# Nanobody mutations at the interface with an anti-sigma factor antagonist

The target was the anti-sigma factor antagonist from Chloroflexota.

Target sequence: MEHTTRQSDQVTVVELSGEIDVSCAPQLKDLLLGLLDEGKNQLLVDLGNVSFMDSTALGIFANAFKRAQRAGGDIKFANPREELRRVFSITQTDKIFSIFDSVDEGLSSFQ

Starting nanobody, numbered sequentially along the chain: EVQLVESGGGVVQPGGSLRLSCVASRITISNQAMAWYRQTPGNQRDWLATIITEDFITYADSVKGRFTVSRDNAKNTVYLQMNSLRPEDTALYYCRDYRYDYWGQGTLVTVSS

Predicted starting complex, target first:
Amino acid sequence: MEHTTRQSDQVTVVELSGEIDVSCAPQLKDLLLGLLDEGKNQLLVDLGNVSFMDSTALGIFANAFKRAQRAGGDIKFANPREELRRVFSITQTDKIFSIFDSVDEGLSSFQ
Amino acid sequence: EVQLVESGGGVVQPGGSLRLSCVASRITISNQAMAWYRQTPGNQRDWLATIITEDFITYADSVKGRFTVSRDNAKNTVYLQMNSLRPEDTALYYCRDYRYDYWGQGTLVTVSS
Repeated sequence: MEHTTRQSDQVTVVELSGEIDVSCAPQLKDLLLGLLDEGKNQLLVDLGNVSFMDSTALGIFANAFKRAQRAGGDIKFANPREELRRVFSITQTDKIFSIFDSVDEGLSSFQ
Repeated sequence: EVQLVESGGGVVQPGGSLRLSCVASRITISNQAMAWYRQTPGNQRDWLATIITEDFITYADSVKGRFTVSRDNAKNTVYLQMNSLRPEDTALYYCRDYRYDYWGQGTLVTVSS
């Protein structure tokens, strides 16, 4: 798993790429919690270049999401490929997570 | 291969309570997305609840406030505490593992007087 971050107004856009599985869990956890520790609690995770995600990643996102909310922020997702959309829908985590078709829609949702 | 075994089903009167267990083998369920479903004859399985972490649990509106999911990582077990049971809760109850998409065999709950 590889990542880049950029700032768009008060939103930190986290672009992830590759496969997100148990092998990258420590890296993903450190990335998200590090941003929260810096006070960046409005996160948009761009999934456009993620080719695979297993349900183990949902635990990491869930923990980070709860921390962001406690700090008055949110974590949202954008641009998932169809297989990742199925992970959110099958697990019913899309009842809690906000998931957008594009980064632009995701950014607008924080305004 | 993953095995999920549900237990704790039985016959209970309306307003009663039951606790179901789902014991997993050949996977560790800590930090795994797990779910409870139920099925009545002639119908598709209905989603009831998903547990991701102890702080991230979602419930179907039909059971919210009456059913509670929990997990004991030391016993590799997911629980469904069912309170204020109604006749319409009569069903075969399944647990599901989302990582490997495995289902248990089901445990029958009958709510009748």

All structures and binding effects here were computed rather than measured, so they may be mistaken.

## CDR2 and CDR3 against the target's helices

The first mutant had alanine in place of the nanobody's Thr58, a CDR2 residue that rested against target Ile96. Predicted affinity was lower, so the starting design remained the template, the best design so far and the basis for the next mutant. Ala58 still reached Ile96, but its lone methyl probably covered it less well. Nearby, binder Asp55 traded a backbone hydrogen bond with target Lys66 for a salt bridge.

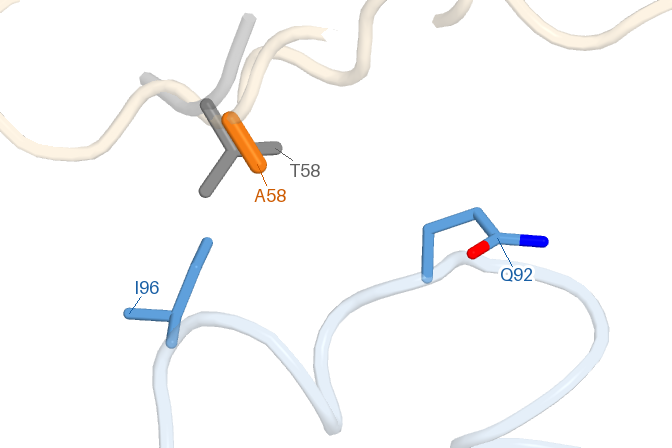
Alanine in place of Thr58 near target Gln92 and Ile96, with the old side chain gray, the new one orange and target residues blue. The close-ups each come from a single predicted structure, whose polar contacts are dashed; some don't hold up in repeat predictions, and the text doesn't count them.

Next came leucine in place of both Phe56 and Tyr98. Phe56, in CDR2, had lain against target Ala62, Phe65, Thr93, Ile96 and Phe97. Tyr98, in CDR3, had touched target Ile90 and Thr91 and hydrogen-bonded to the Ile90 backbone. Computed binding went down sharply. No reliable complex emerged, and the effects of losing the two rings could not be separated.

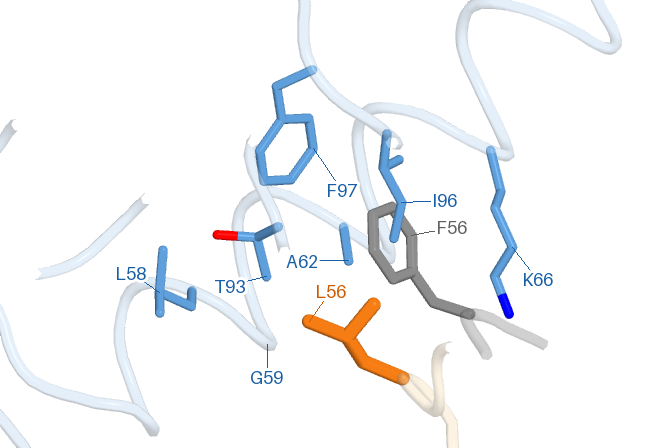
Leucine in place of Phe56, near target Ala62, Ile96 and Phe97.

Another mutant put phenylalanine in place of both Thr58, the neighbor of target Ile96, and Tyr98, the hydrogen-bond partner of target Ile90. The pair was expected to hurt. Phe58 spread across target Gln92, Thr93 and Ile96, while Phe98 kept the tyrosine's packing but lacked the hydroxyl for its hydrogen bond. Either that loss or the added bulk at 58 could have been responsible.

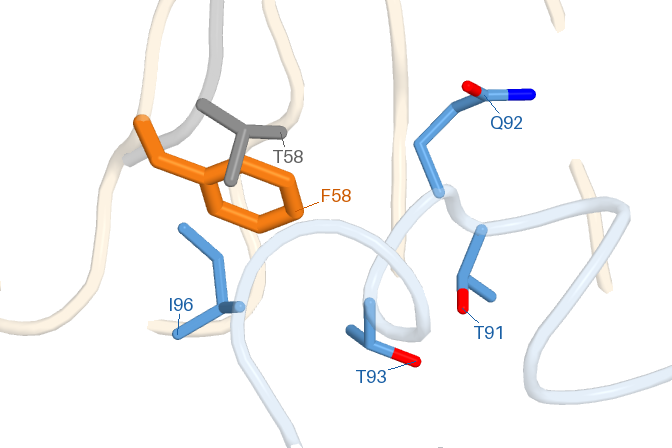
Phenylalanine in place of Thr58, near target Gln92, Thr93 and Ile96.

Leucine in place of Phe56 was then tried alone, removing the ring from the largely nonpolar patch around target Phe65 and Phe97. This mutant was predicted to bind much more weakly. Leu56 touched only target Ala62 and Ile96, and binder Asp55 lost its backbone hydrogen bond to target Lys66. Being hydrophobic was apparently not enough at this position.

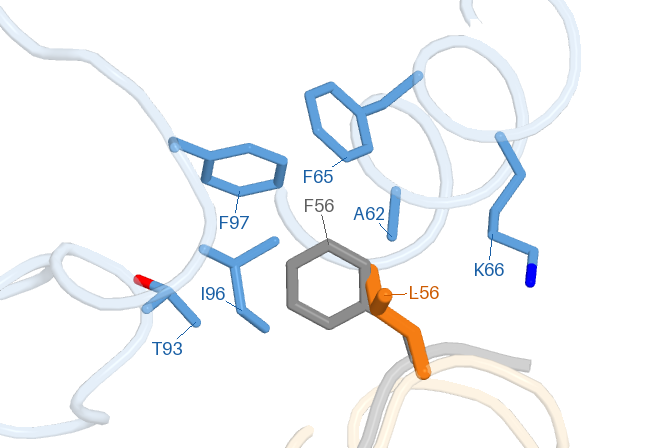
Leucine in place of Phe56, near target Ala62, Phe65 and Ile96.

Two CDR2 mutations came together: phenylalanine in place of Ile52, which sat against target Leu58, Ala62 and Thr93, and alanine in place of Thr53, which grazed target Gly59, Ala62 and Asn63. Predicted affinity was far lower, and the nanobody could not be placed with confidence. A ring may have been too large at 52, though the alanine could also have contributed.

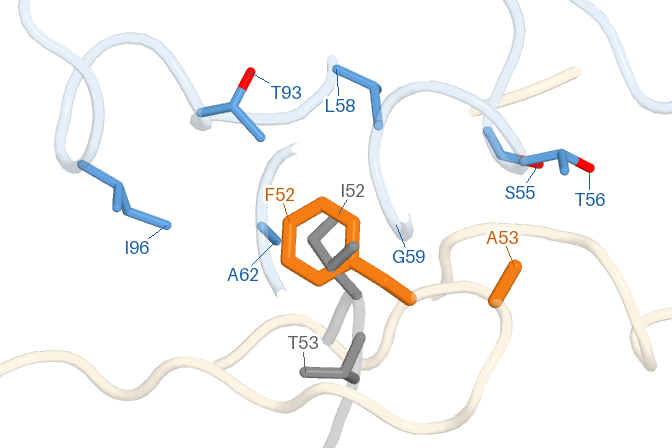
Phenylalanine in place of Ile52 and alanine in place of Thr53, near target Leu58, Gly59 and Ala62.

## CDR3 beside target Ile90

Glycine in place of Tyr98 removed the whole side chain that had covered target Ile90 and Thr91. This was predicted to diminish binding greatly. Gly98 hardly reached Ile90, the hydrogen bond was gone, and the nanobody shifted, bringing its own Arg96 and Asp101 against Ile90. Those contacts seemed a poor substitute, and glycine may also have loosened the loop.

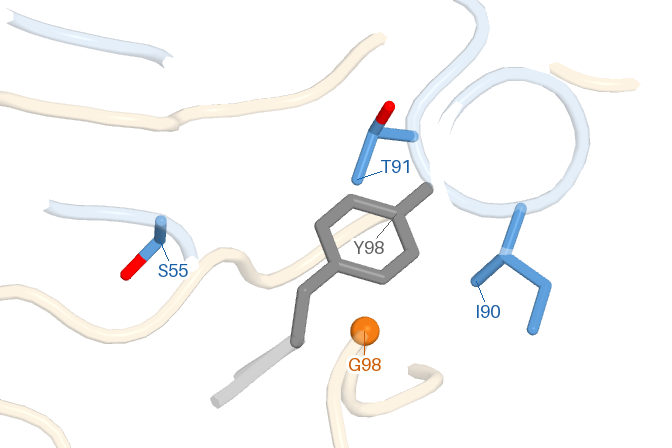
Glycine in place of Tyr98, near target Ser55, Ile90 and Thr91.

With serine in place of Tyr98, a short polar group replaced the ring on target Ile90 and Thr91. Computed binding went down, though less than with glycine. Ser98 touched Ile90 but made no hydrogen bond to it, and the nanobody again moved. A hydroxyl so near the main chain presumably lacked tyrosine's reach.

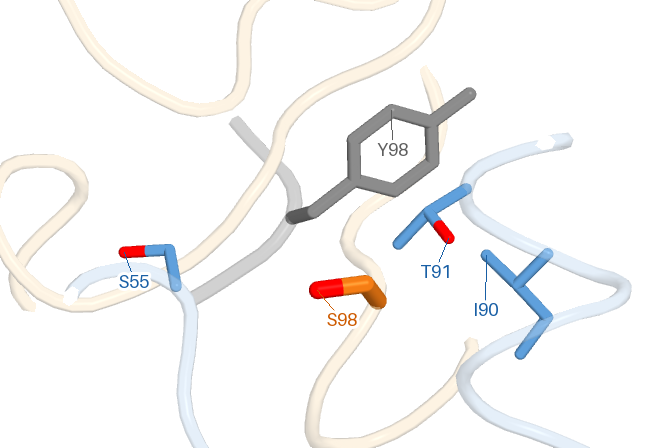
Serine in place of Tyr98, near target Ser55, Ile90 and Thr91.

## The nonpolar patch and its polar borders

Leucine in place of Phe56, on the patch around target Phe65, was next combined with proline in place of Arg96, a CDR3 residue that only brushed target Ile90. The combination was expected to hurt badly, and it gave no trustworthy structure. Leucine alone had already been very costly, so proline's share was unknown.

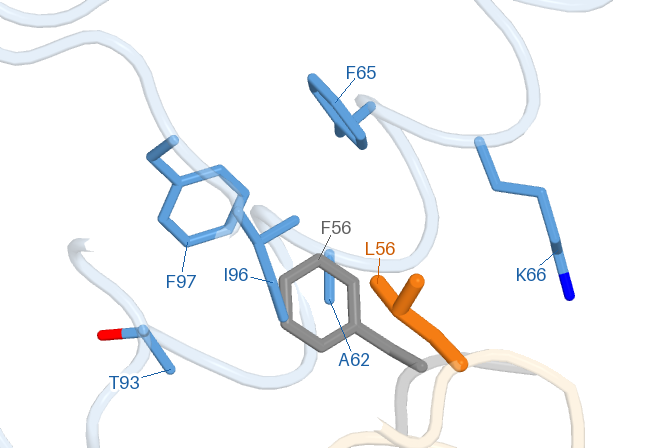
Leucine in place of Phe56, near target Phe65, Ile96 and Phe97.

The following mutant carried lysine in place of Ile52 and threonine in place of Asp55. Ile52 had contacted target Leu58, Ala62 and Thr93, while Asp55 had formed a salt bridge with target Arg70 and a backbone hydrogen bond with target Lys66. Predicted affinity was much lower, with no dependable binding arrangement. Burying a charge and losing the salt bridge were both plausible causes.

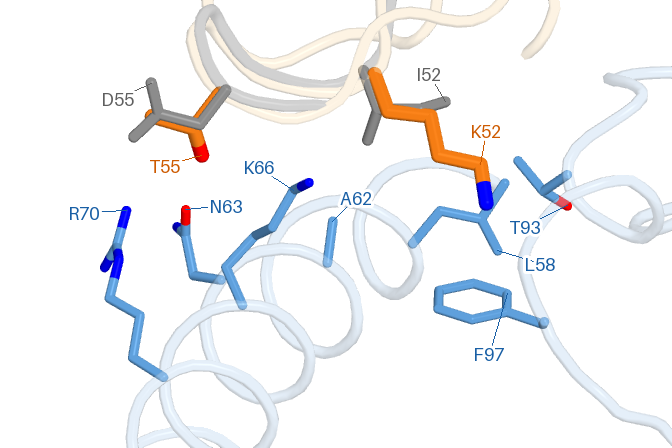
Lysine in place of Ile52 and threonine in place of Asp55, overlaid on the template's pose near target Leu58, Lys66 and Arg70.

Aspartate in place of Tyr98 put a carboxylate where the ring had met target Ile90 and Thr91. Computed binding fell steeply, and the nanobody's position became uncertain. A charged aspartate cannot donate a hydrogen bond to a backbone carbonyl and is costly to strip of water, which probably made it a poor neighbor for Ile90.

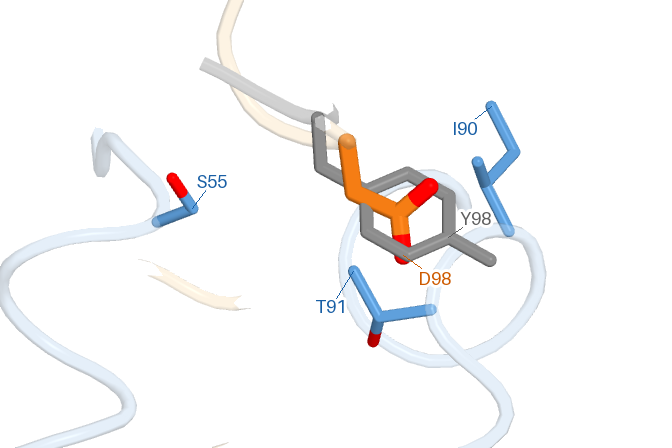
Aspartate in place of Tyr98, overlaid on the template's pose near target Ile90 and Thr91.

Glutamine in place of Phe56 brought an amide to the ring's site on target Ala62, Phe65, Thr93, Ile96 and Phe97. The mutant was predicted to bind more weakly. Gln56 kept Ala62 and Ile96, as leucine had, but also hydrogen-bonded to the Ala62 backbone, perhaps explaining its smaller penalty.

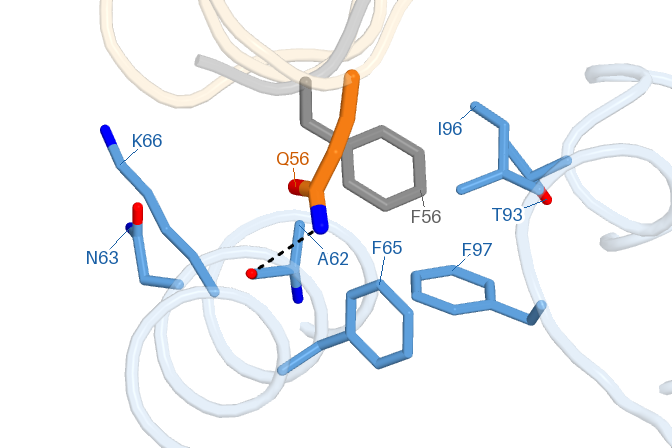
Glutamine in place of Phe56, near target Ala62, Phe65 and Ile96.

In CDR3, glycine went in place of Arg99, which had only skimmed target Val22, Asp54, Ser55 and Thr56. Predicted affinity was essentially unchanged, and the starting design stayed the template. Gly99 kept faint contact with Ser55, to which binder Ala33 gained a backbone hydrogen bond. The arginine side chain seemed to contribute little in this template.

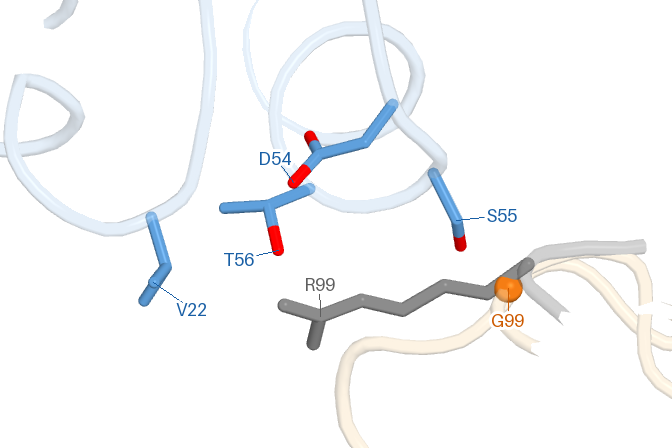
Glycine in place of Arg99, near target Val22, Asp54, Ser55 and Thr56.

## The loops around target Ala62 and Ser55

Valine in place of Phe56 set a short, branched side chain where the ring had spanned target Ala62, Phe65, Thr93, Ile96 and Phe97. It was predicted to boost binding, and this mutant became the template. Val56 lay against target Ala62, Lys66 and Ile96, and binder Thr58 gained contact with target Gln92. Contacts alone did not explain the contrast with leucine, which shed the same partners. Valine's branching next to the backbone may have suited the local conformation or allowed a closer fit.

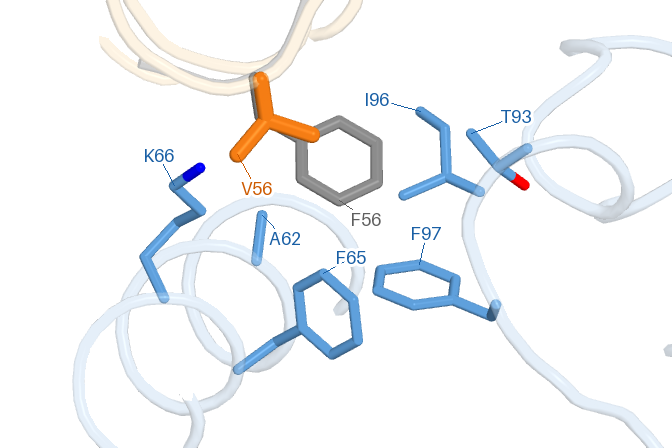
Valine in place of Phe56, near target Ala62, Lys66 and Ile96.

On that template, valine in place of Ile52 trimmed one carbon from the side chain touching target Leu58, Ala62 and Thr93. Computed binding went up, and the mutation was kept. Val52 held Leu58 and Ala62 but let go of Thr93. No new contact accounted for the gain, though a smaller nonpolar group might have let CDR2 settle more comfortably against the helix.

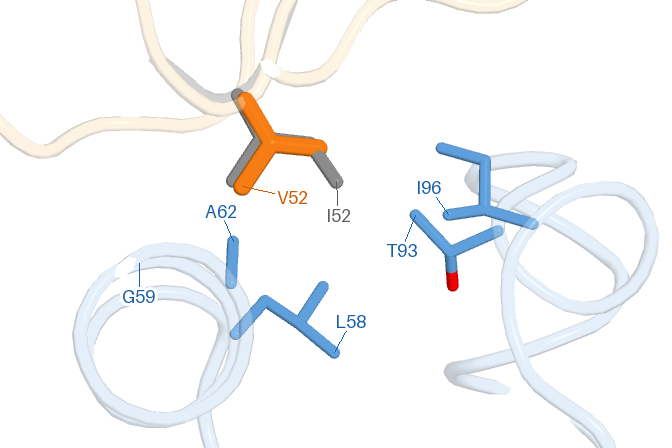
Valine in place of Ile52, near target Leu58, Ala62 and Thr93.

The next mutant added asparagine in place of Gln32 in CDR1 and phenylalanine in place of Ile57 in CDR2. In the template, Gln32 lightly touched target Ser55 and Thr56, and Ile57 just reached target Ile96. Predicted affinity was higher, so both mutations were carried forward. Asn32 had no consistent target contact, Phe57 remained marginal, and binder Thr58 exchanged target Gln92 for Lys95. The benefit may have been indirect, and neither mutation could be credited alone.

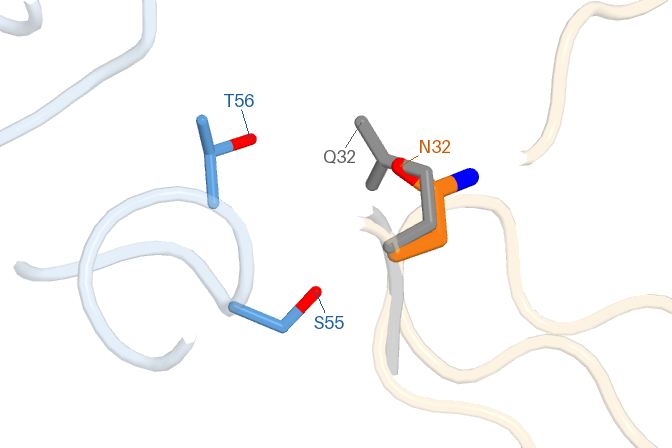
Asparagine in place of Gln32, near target Ser55 and Thr56.

Tryptophan in place of Tyr98 enlarged the ring that lay on target Ile90 and Thr91 and hydrogen-bonded to the Ile90 backbone. The mutant was predicted to bind far more weakly and was not kept. Trp98 touched target Asp54, Ser55, Leu58, Val87 and Thr91 but left Ile90. Binder Thr53 lost target Gly59, and binder Arg99 lost target Val22 and Ser55. The broader packing apparently could not repay the missing hydrogen bond and the disturbed contacts.

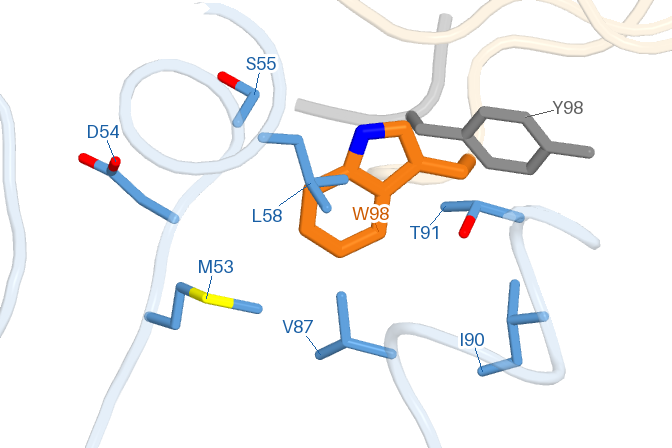
Tryptophan in place of Tyr98, near target Ser55, Leu58, Val87 and Ile90.

## The whole interface

The best design had asparagine in place of Gln32, valine in place of both Ile52 and Phe56, and phenylalanine in place of Ile57. Its predicted affinity was far higher than the starting nanobody's, and its interface was modelled with confidence.

Final sequence: EVQLVESGGGVVQPGGSLRLSCVASRITISNNAMAWYRQTPGNQRDWLATIVTEDVFTYADSVKGRFTVSRDNAKNTVYLQMNSLRPEDTALYYCRDYRYDYWGQGTLVTVSS

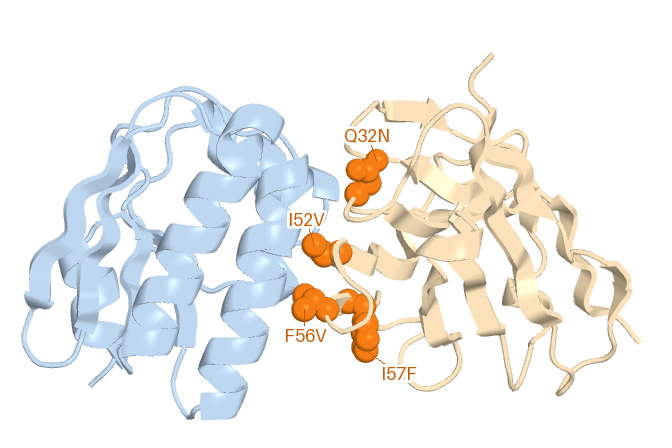
The final complex, with the target pale blue, the binder pale orange and the side chains that differ from the start as orange spheres.

The predictions favored tyrosine at binder position 98, with its ring on target Ile90 and Thr91 and a hydrogen bond to the Ile90 backbone. In CDR2 they favored compact, nonpolar valines: one at 52 against target Leu58 and Ala62, and one at 56 against target Ala62, Lys66 and Ile96. Threonine was preferred to alanine at binder position 58, beside target Lys95 and Ile96.

The favored design also kept a salt bridge from Asp55 to target Arg70, a hydrogen bond from Thr50 to the target's Thr91 backbone, and framework Trp47 against target Gln92 and Lys95, although none of these was tested alone.

The predictions argued against glycine, serine, aspartate or tryptophan at binder position 98, and against leucine or glutamine at 56. A ring or a positive charge at 52, and phenylalanine at 58 or 98, also looked unfavorable, but were seen only in double mutants. Overall, side-chain shape seemed to matter more to computed binding than touching more of the target.